Antibody substitutions against a Vibrio DUF4144 protein

The starting design is an antibody Fv that sits against a DUF4144 family protein from Vibrio, using loops from both chains.

Target sequence: MKTINKIIWPAVIHLSGDDELISVADEDALTPLLDWRYTEQDRLMDADGRCFVLTPELGFANHSISVNEASELVQKHTFNEGQVCVTKIFFNTIKDAWRAI

Starting design: VH: QVQLVQSGAEVKKPGASVKVSCRASGYIYSNQKISWVRQAPGQGLEWMGWIKLNIGKTDYSQKLQGRVTMTTDTSTNTVYMELRTLQSDDTAVYYCARLNSGTSPRVGGMGLDVWGQGTTVTVSS VL: DVVMTQSPLSLPVTLGQPASISCRSSQSVVNINGYNRLNWFQQGPGQSPRRLIYKGSNRDSGVPDRFSGSGSGTDFTLKISRVEAEDVGVYYCMQFLYSPHTFGGGTKVEIK

Co-folded model of the target and the binder:
Amino acid sequence: MKTINKIIWPAVIHLSGDDELISVADEDALTPLLDWRYTEQDRLMDADGRCFVLTPELGFANHSISVNEASELVQKHTFNEGQVCVTKIFFNTIKDAWRAI
Amino acid sequence: QVQLVQSGAEVKKPGASVKVSCRASGYIYSNQKISWVRQAPGQGLEWMGWIKLNIGKTDYSQKLQGRVTMTTDTSTNTVYMELRTLQSDDTAVYYCARLNSGTSPRVGGMGLDVWGQGTTVTVSS
Amino acid sequence: DVVMTQSPLSLPVTLGQPASISCRSSQSVVNINGYNRLNWFQQGPGQSPRRLIYKGSNRDSGVPDRFSGSGSGTDFTLKISRVEAEDVGVYYCMQFLYSPHTFGGGTKVEIK
Repeated sequence: MKTINKIIWPAVIHLSGDDELISVADEDALTPLLDWRYTEQDRLMDADGRCFVLTPELGFANHSISVNEASELVQKHTFNEGQVCVTKIFFNTIKDAWRAI
Repeated sequence: QVQLVQSGAEVKKPGASVKVSCRASGYIYSNQKISWVRQAPGQGLEWMGWIKLNIGKTDYSQKLQGRVTMTTDTSTNTVYMELRTLQSDDTAVYYCARLNSGTSPRVGGMGLDVWGQGTTVTVSS
Repeated sequence: DVVMTQSPLSLPVTLGQPASISCRSSQSVVNINGYNRLNWFQQGPGQSPRRLIYKGSNRDSGVPDRFSGSGSGTDFTLKISRVEAEDVGVYYCMQFLYSPHTFGGGTKVEIK
């Protein structure tokens, strides 16, 4: 039996091995991105931290990230754009972490 | 896959303003940036600033701060660069270029990967 | 501002011979994650710039393998192993770690 999961927005796409996160505000923003080629290790991560495989089915990857993991991803994203060390970034919720991108 | 198409050449008098458009054909990630770079005749390349498409955040060259404004129209995938109070030394070819922060070539690779064709702006006294 | 110094400014080369262009930055252009935020561009006469190299050493798709980039931090080199007639133009390095983003002064490659 296939369970259909609703994505909780906003979300981010993490391409495996890339320090930049791709902001996805809603389903309309996601739809054209599903035409891209992804690896099995690439993830869509929703506002609750649930990880999905980037296929048209958006299958749940049986993994959820913590707010600490989301904060670390945002930190790496920010360091990828910045020239100097910034104060360590912490968020109270995953939704807030994705909003900072 | 992505192309940047700029508006046509402009001739302006000193003190006027110019607004150059840059339209993306193809998809640009919402958190990507468009940089503007100009080149005076016979000279090198000069960075003017960038704009982040999803929130309209900008970073302008200090040299141009107060004279330059960049805006977006997401409904048409278009970025605008306006330069005010033109002087003769603003005569240049103005380029838009996509700025990537990602490390993967799948998203263009870090830096300015796609350039517009350029827009010649002539400021004649 | 990070000053990008290219040498030489003019580089006449015999067809089929190697060419080497130096780019030195006044500050390291390595970001916190360890990537060189350094591009190399080629600009042919009357044309827009075209990126050749990103991250200091990664060749773009469609760029011939006779082009190579090397270096890290403050010292970068672009090499053309065998110059061809189509390689004529001006070559620029650019850093984009620090605002303002800055270009080298350019190196004009000519066939002699």

Structures and binding effects alike are computed, with nothing measured experimentally. Numbering runs sequentially along each chain. Binder residues are labelled heavy or light, and all others are the target's.

Heavy CDR-H1 covers Ile22, Leu33 and Trp36 and hydrogen bonds to the target backbone at Leu21 and Ser23. CDR-H3 follows an acidic loop containing Asp18 and Glu20, with heavy Arg106 pairing with Asp42. The light chain meets the stretch from Lys76 to Val84.

1. The first candidate changes light Leu97 to Lys, and its predicted grip loosens greatly. The leucine, in CDR-L3, rests against Gln83, whereas the lysine variant cannot be placed reliably. A charge may be costly to bury here.

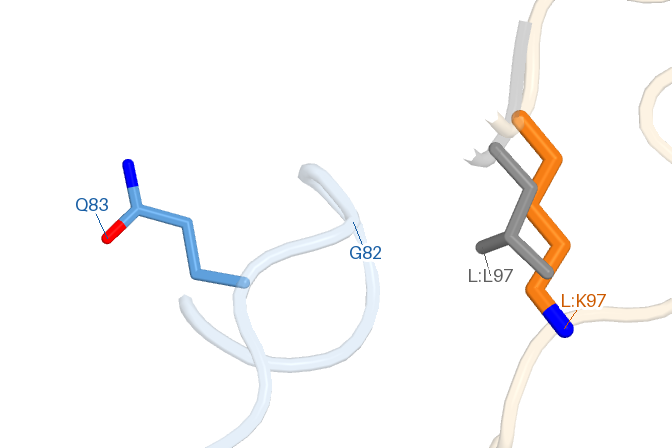
Light Leu97 to Lys near Gly82 and Gln83, with the old side chain gray, the new one orange and target residues blue. These views use one predicted model apiece and draw its polar contacts as dashes; the description keeps to bonds found in a majority of the models.

2. Predicted affinity following heavy Val107 to Arg and light Ile32 to Gly turns out higher. The valine touches only Trp36. Arginine keeps that contact, reaches Leu15 and Ile22, and forms a salt bridge and a backbone hydrogen bond with Glu20. Glycine gives up the isoleucine's packing on Phe79 and Val84. A long, positive side chain plausibly suits this partly greasy, partly acidic patch, but neither substitution is tested alone. Both carry forward.

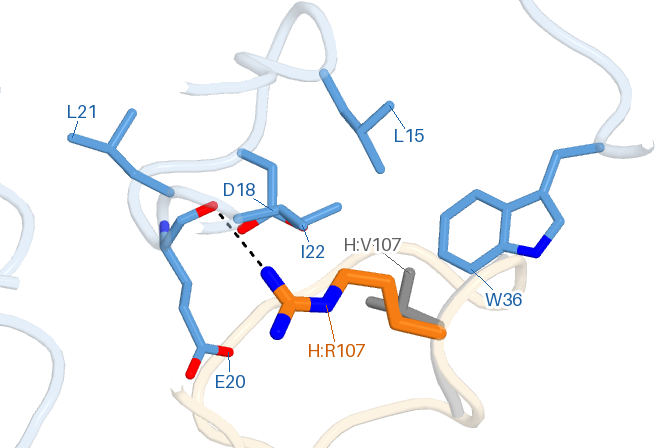
Heavy Val107 to Arg among Leu15, Glu20, Ile22 and Trp36.

3. Following light Arg37 to Gln, the binder is expected to bind more tightly. The CDR-L1 arginine packs against and hydrogen bonds to Asn80, while glutamine makes no lasting contact. However, heavy Thr103 gains hydrogen bonds to Asp18 and the Asp19 backbone and settles against Asn80, so the benefit may be indirect. This becomes the best design so far.

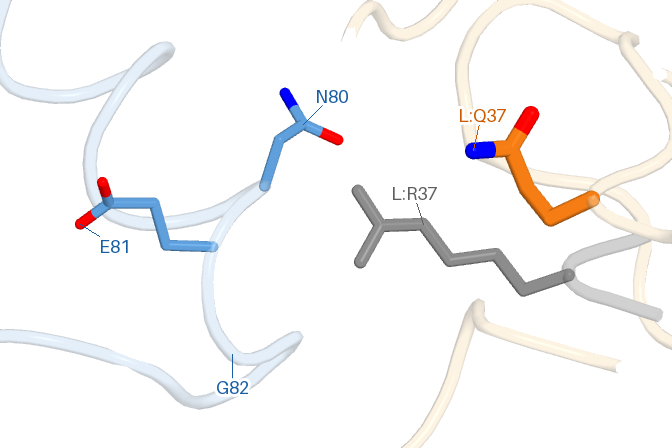
Light Arg37 to Gln beside Asn80, Glu81 and Gly82.

4. Changing heavy Asn31 to Tyr loosens the modelled grip sharply. Asparagine hydrogen bonds to the backbone of Leu21 and Ser23. Tyrosine trades those bonds for packing on Ile22 and Trp36, and the binder shifts, pulling heavy Tyr27 off Pro32 and Leu33. The small amide probably helps align CDR-H1 with the target strand.

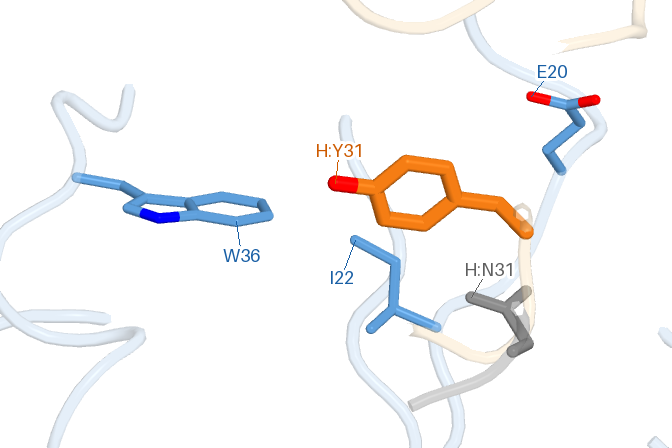
Heavy Asn31 to Tyr near Glu20, Ile22 and Trp36, with the old binder overlaid on the new pose.

5. With heavy Arg107 to Gly and heavy Met110 to Phe, computed affinity turns out much lower. Beforehand, the arginine lies against Leu15 and Ile22 and the methionine against Trp36. Afterwards no dependable pose emerges. Glycine could cost both packing and loop rigidity, although the paired substitutions leave the cause open.

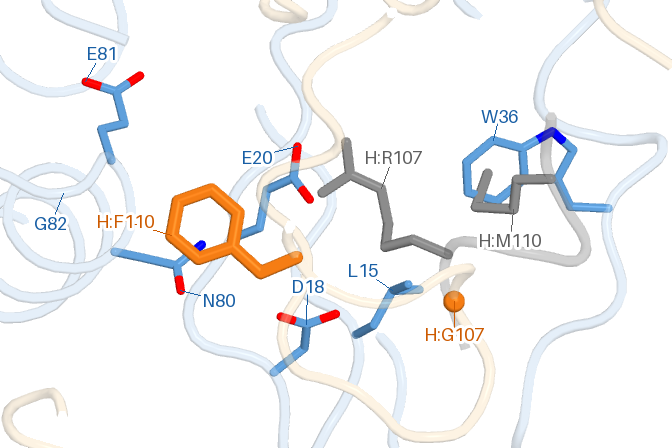
Heavy Arg107 to Gly and heavy Met110 to Phe, with Leu15, Glu20, Trp36 and Asn80.

6. After heavy Thr103 to Tyr, the binder is predicted to bind far less tightly. Threonine hydrogen bonds to Asp18 and the Asp19 backbone while fitting against Asp19 and Asn80. The variant's position is uncertain, but a large ring probably cannot fit this snug polar site.

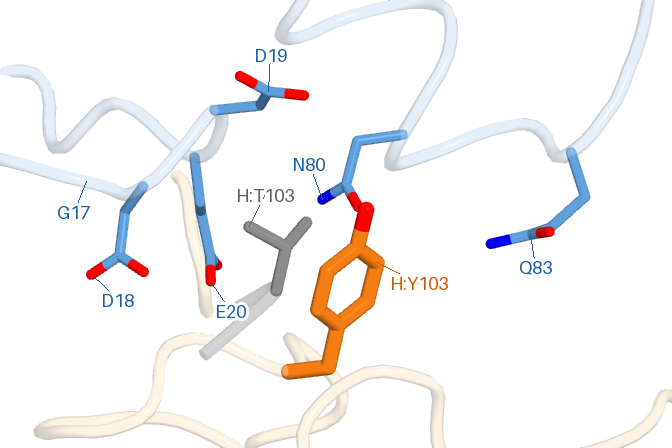
Heavy Thr103 to Tyr near Asp18, Asp19 and Asn80.

7. The binder is altered by heavy Arg107 to Tyr, and its predicted grip is much weaker. Tyrosine keeps the Leu15 contact, touches Trp36 and bonds to the backbone of target Arg37, but loses Ile22. The pose moves, breaking backbone hydrogen bonds at Asp18 and Ser23. Arginine's flexibility and charge likely suit this spot better than a rigid ring.

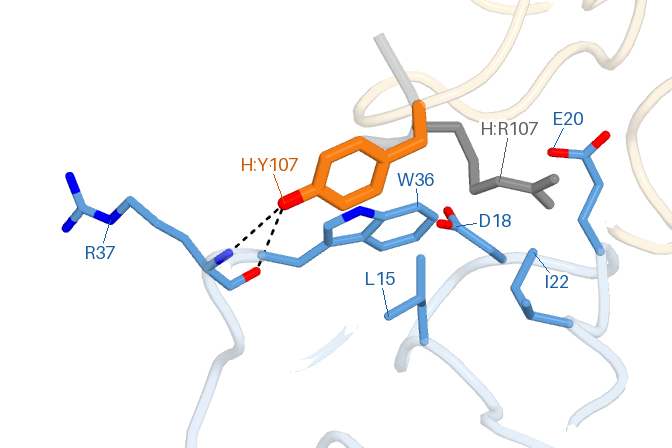
Heavy Arg107 to Tyr with Leu15, Ile22, Trp36 and target Arg37.

8. Modelled affinity following heavy Met110 to Leu is far lower. Methionine reaches Trp36, but leucine has no persistent partner. Heavy Arg106 also loses Leu15 and Ser16, and heavy Arg107 loses Ile22. The branched side chain may disturb the shape of CDR-H3.

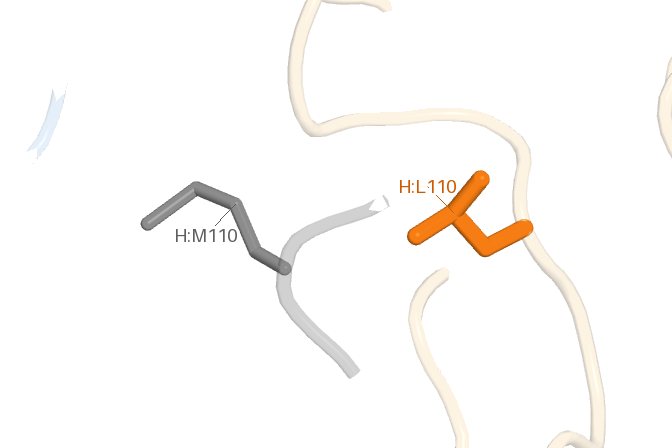
Heavy Met110 to Leu, with the old binder overlaid and no target residue close enough to draw.

9. Following heavy Lys57 to Thr, the binder is expected to hold much less tightly. This CDR-H2 lysine forms a salt bridge with Glu81, and the variant finds no trustworthy placement. Losing a positive charge near Glu81 may contribute, though that remains an inference.

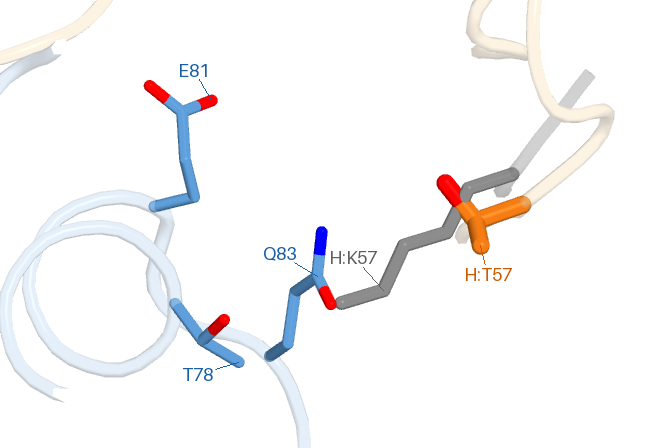
Heavy Lys57 to Thr near Thr78, Glu81 and Gln83.

10. Combining heavy Met110 to Phe with light Leu97 to Ala leaves the predicted grip about as it was. The heavy position switches from Trp36 to Asn80, and the light position exchanges packing on Gln83 for a backbone hydrogen bond with it. Gains elsewhere may offset lost hydrogen bonds from heavy Thr103. Phenylalanine seems tolerable in this pairing, casting suspicion on the glycine in candidate 5. Neither substitution is kept.

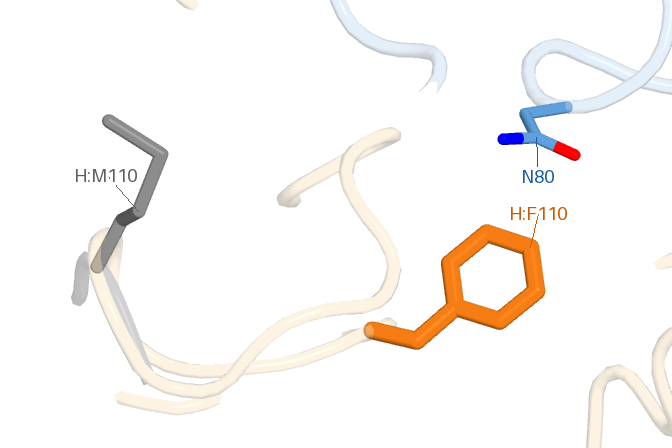
Heavy Met110 to Phe beside Asn80, with the old binder overlaid.

11. Computed affinity after heavy Thr103 to Arg and heavy Ser104 to Asn falls steeply. Both original residues hydrogen bond to Asp18 through side chain and backbone, and their replacements yield no credible pose. Arginine might seem suited to an acidic loop, but its bulk may interfere, as tyrosine's probably does. The asparagine could also be responsible.

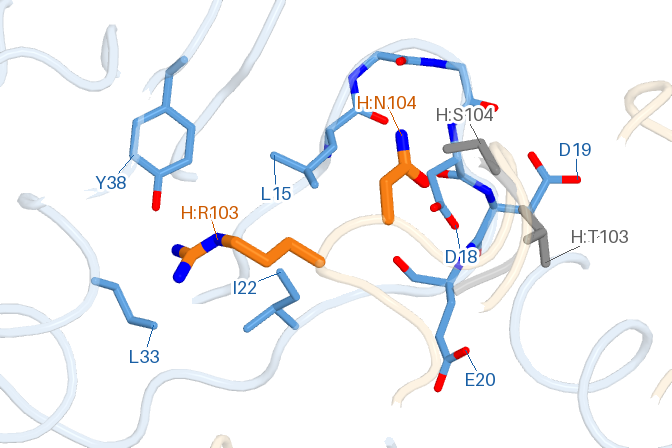
Heavy Thr103 to Arg and heavy Ser104 to Asn, laid onto the earlier pose near Asp18, Asp19 and Glu20.

12. Following heavy Gly109 to Ile, predicted binding is far weaker. The glycine has no regular target contact, and the variant cannot be positioned with confidence, so contacts offer no explanation. CDR-H3 may need glycine's compactness or backbone freedom.

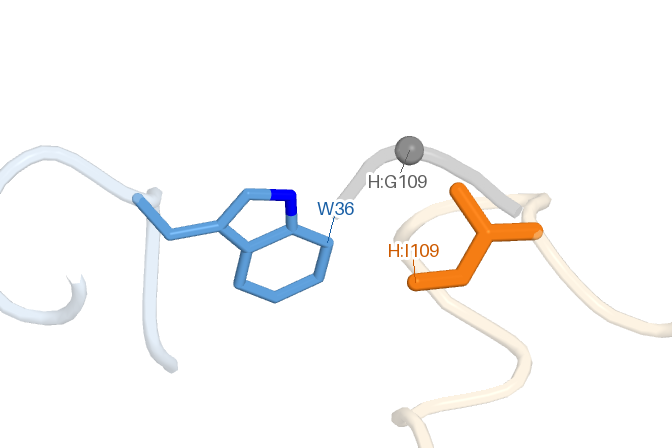
Heavy Gly109 to Ile, laid onto the earlier pose near Trp36.

13. Changing heavy Met110 to His leaves the modelled grip essentially unchanged. Histidine lies against Trp36 as methionine does, suggesting that shape matters more here than hydrophobicity. Methionine stays.

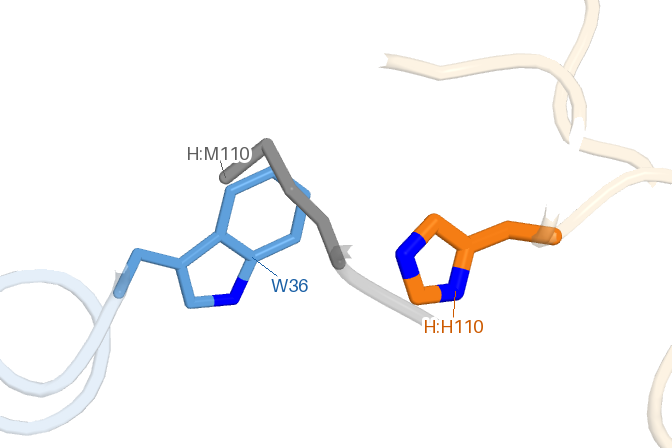
Heavy Met110 to His beside Trp36, with the old binder overlaid.

14. Predicted affinity following heavy Asp113 to Ala turns out higher. Neither residue holds a contact with the target, but heavy Tyr27 leaves Pro32 to pack on Ile22 and Trp36 and hydrogen bond to Tyr38. Removing a negative charge may help against this acidic surface, or the base of CDR-H3 may relax. The heavy Lys57 salt bridge disappears too, so its loss alone hardly explains candidate 9. This is now the best design so far.

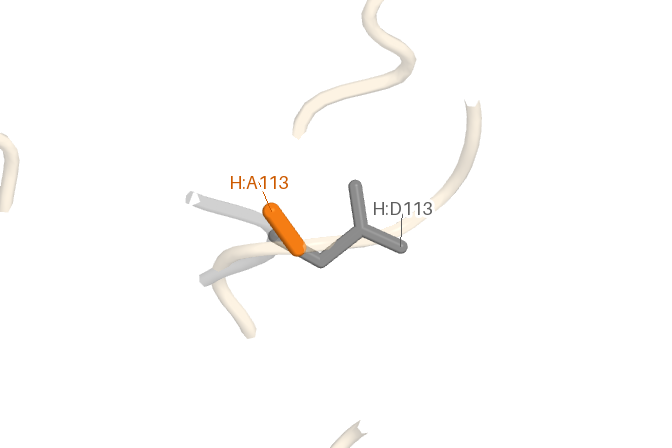
Heavy Asp113 to Ala, with the old binder overlaid and no target residue within drawing range.

15. After heavy Ser101 to Asp, the binder is expected to bind much less tightly. Serine only brushes Glu20, Asn80 and Glu81, and aspartate loses even that. The binder shifts, and heavy Tyr27 surrenders its recently gained contacts. Repulsion from the glutamates is a likely cause.

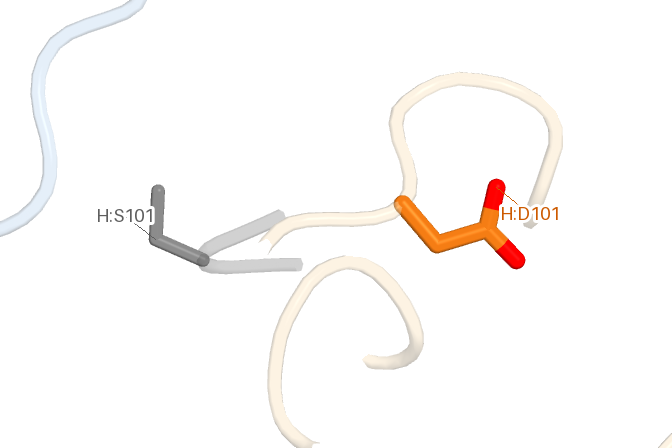
Heavy Ser101 to Asp, with the old binder overlaid and no target residue near enough to show.

16. The binder is altered by heavy Met110 to Tyr, and its predicted grip loosens. Methionine now rests on Asn80, and tyrosine keeps that contact while adding a hydrogen bond to its backbone. Yet heavy Lys33 loses its salt bridge with Glu81, and heavy Thr103 its bond to Asp19. The extra bond apparently fails to repay these disturbances.

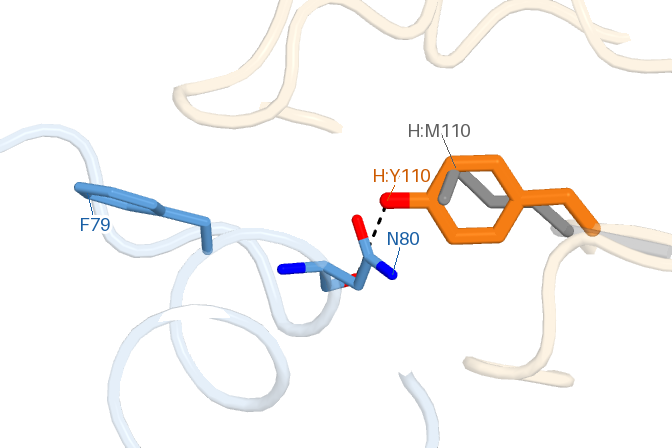
Heavy Met110 to Tyr beside Phe79 and Asn80.

17. Computed affinity following heavy Ser104 to Thr is about the same. Threonine preserves serine's hydrogen bonds and packing with Asp18, presumably because it retains a short-reaching hydroxyl. Contacts elsewhere are traded without net benefit, and serine stays.

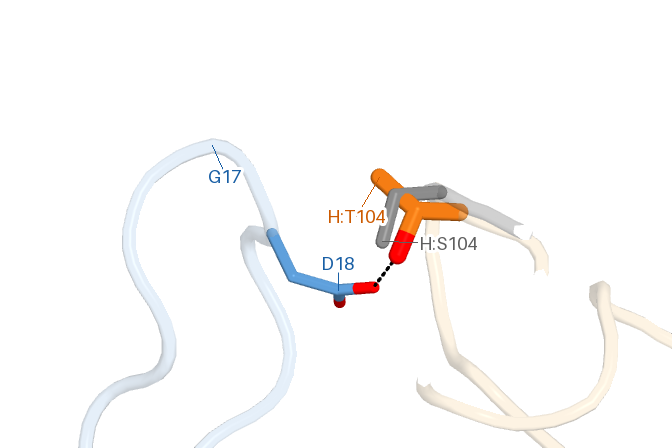
Heavy Ser104 to Thr beside Gly17 and Asp18.

The best design overall is candidate 14, carrying heavy Val107 to Arg, heavy Asp113 to Ala, light Ile32 to Gly and light Arg37 to Gln. Its interface is modelled confidently, and its predicted binding is far stronger than the starting design's.

Final design: VH: QVQLVQSGAEVKKPGASVKVSCRASGYIYSNQKISWVRQAPGQGLEWMGWIKLNIGKTDYSQKLQGRVTMTTDTSTNTVYMELRTLQSDDTAVYYCARLNSGTSPRRGGMGLAVWGQGTTVTVSS VL: DVVMTQSPLSLPVTLGQPASISCRSSQSVVNGNGYNQLNWFQQGPGQSPRRLIYKGSNRDSGVPDRFSGSGSGTDFTLKISRVEAEDVGVYYCMQFLYSPHTFGGGTKVEIK

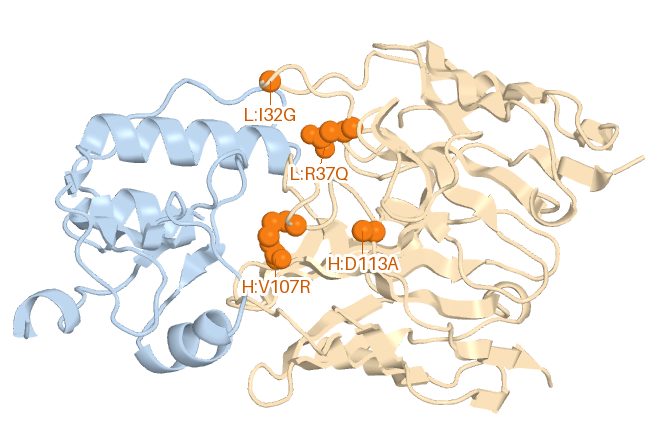
The final complex, with the target pale blue, the binder pale orange and side chains that differ from the start as orange spheres.

For this target, the predictions favor small hydroxyl residues at heavy 103 and 104 against Asp18 and Asp19, and asparagine at heavy 31 along the Leu21 to Ser23 backbone. Heavy Tyr27 and Tyr29 provide aromatic cover around Ile22. Long, positive side chains serve the acidic sites: heavy Arg106 meets Asp42, heavy Arg107 meets Glu20, and heavy Lys33 and Lys52 meet Glu81. Light Asn31 and Asn33 hold Asn80, while light Leu97 and Tyr98 pack on Val84.

Away from direct contacts, the predictions favor keeping heavy Lys57 and Gly109, with alanine at heavy 113 and glutamine at light 37. Heavy 110 does best with methionine or histidine. Avoid leucine or tyrosine there, bulk at heavy 31, 103 and 109, tyrosine at heavy 107, aspartate at heavy 101 and lysine at light 97.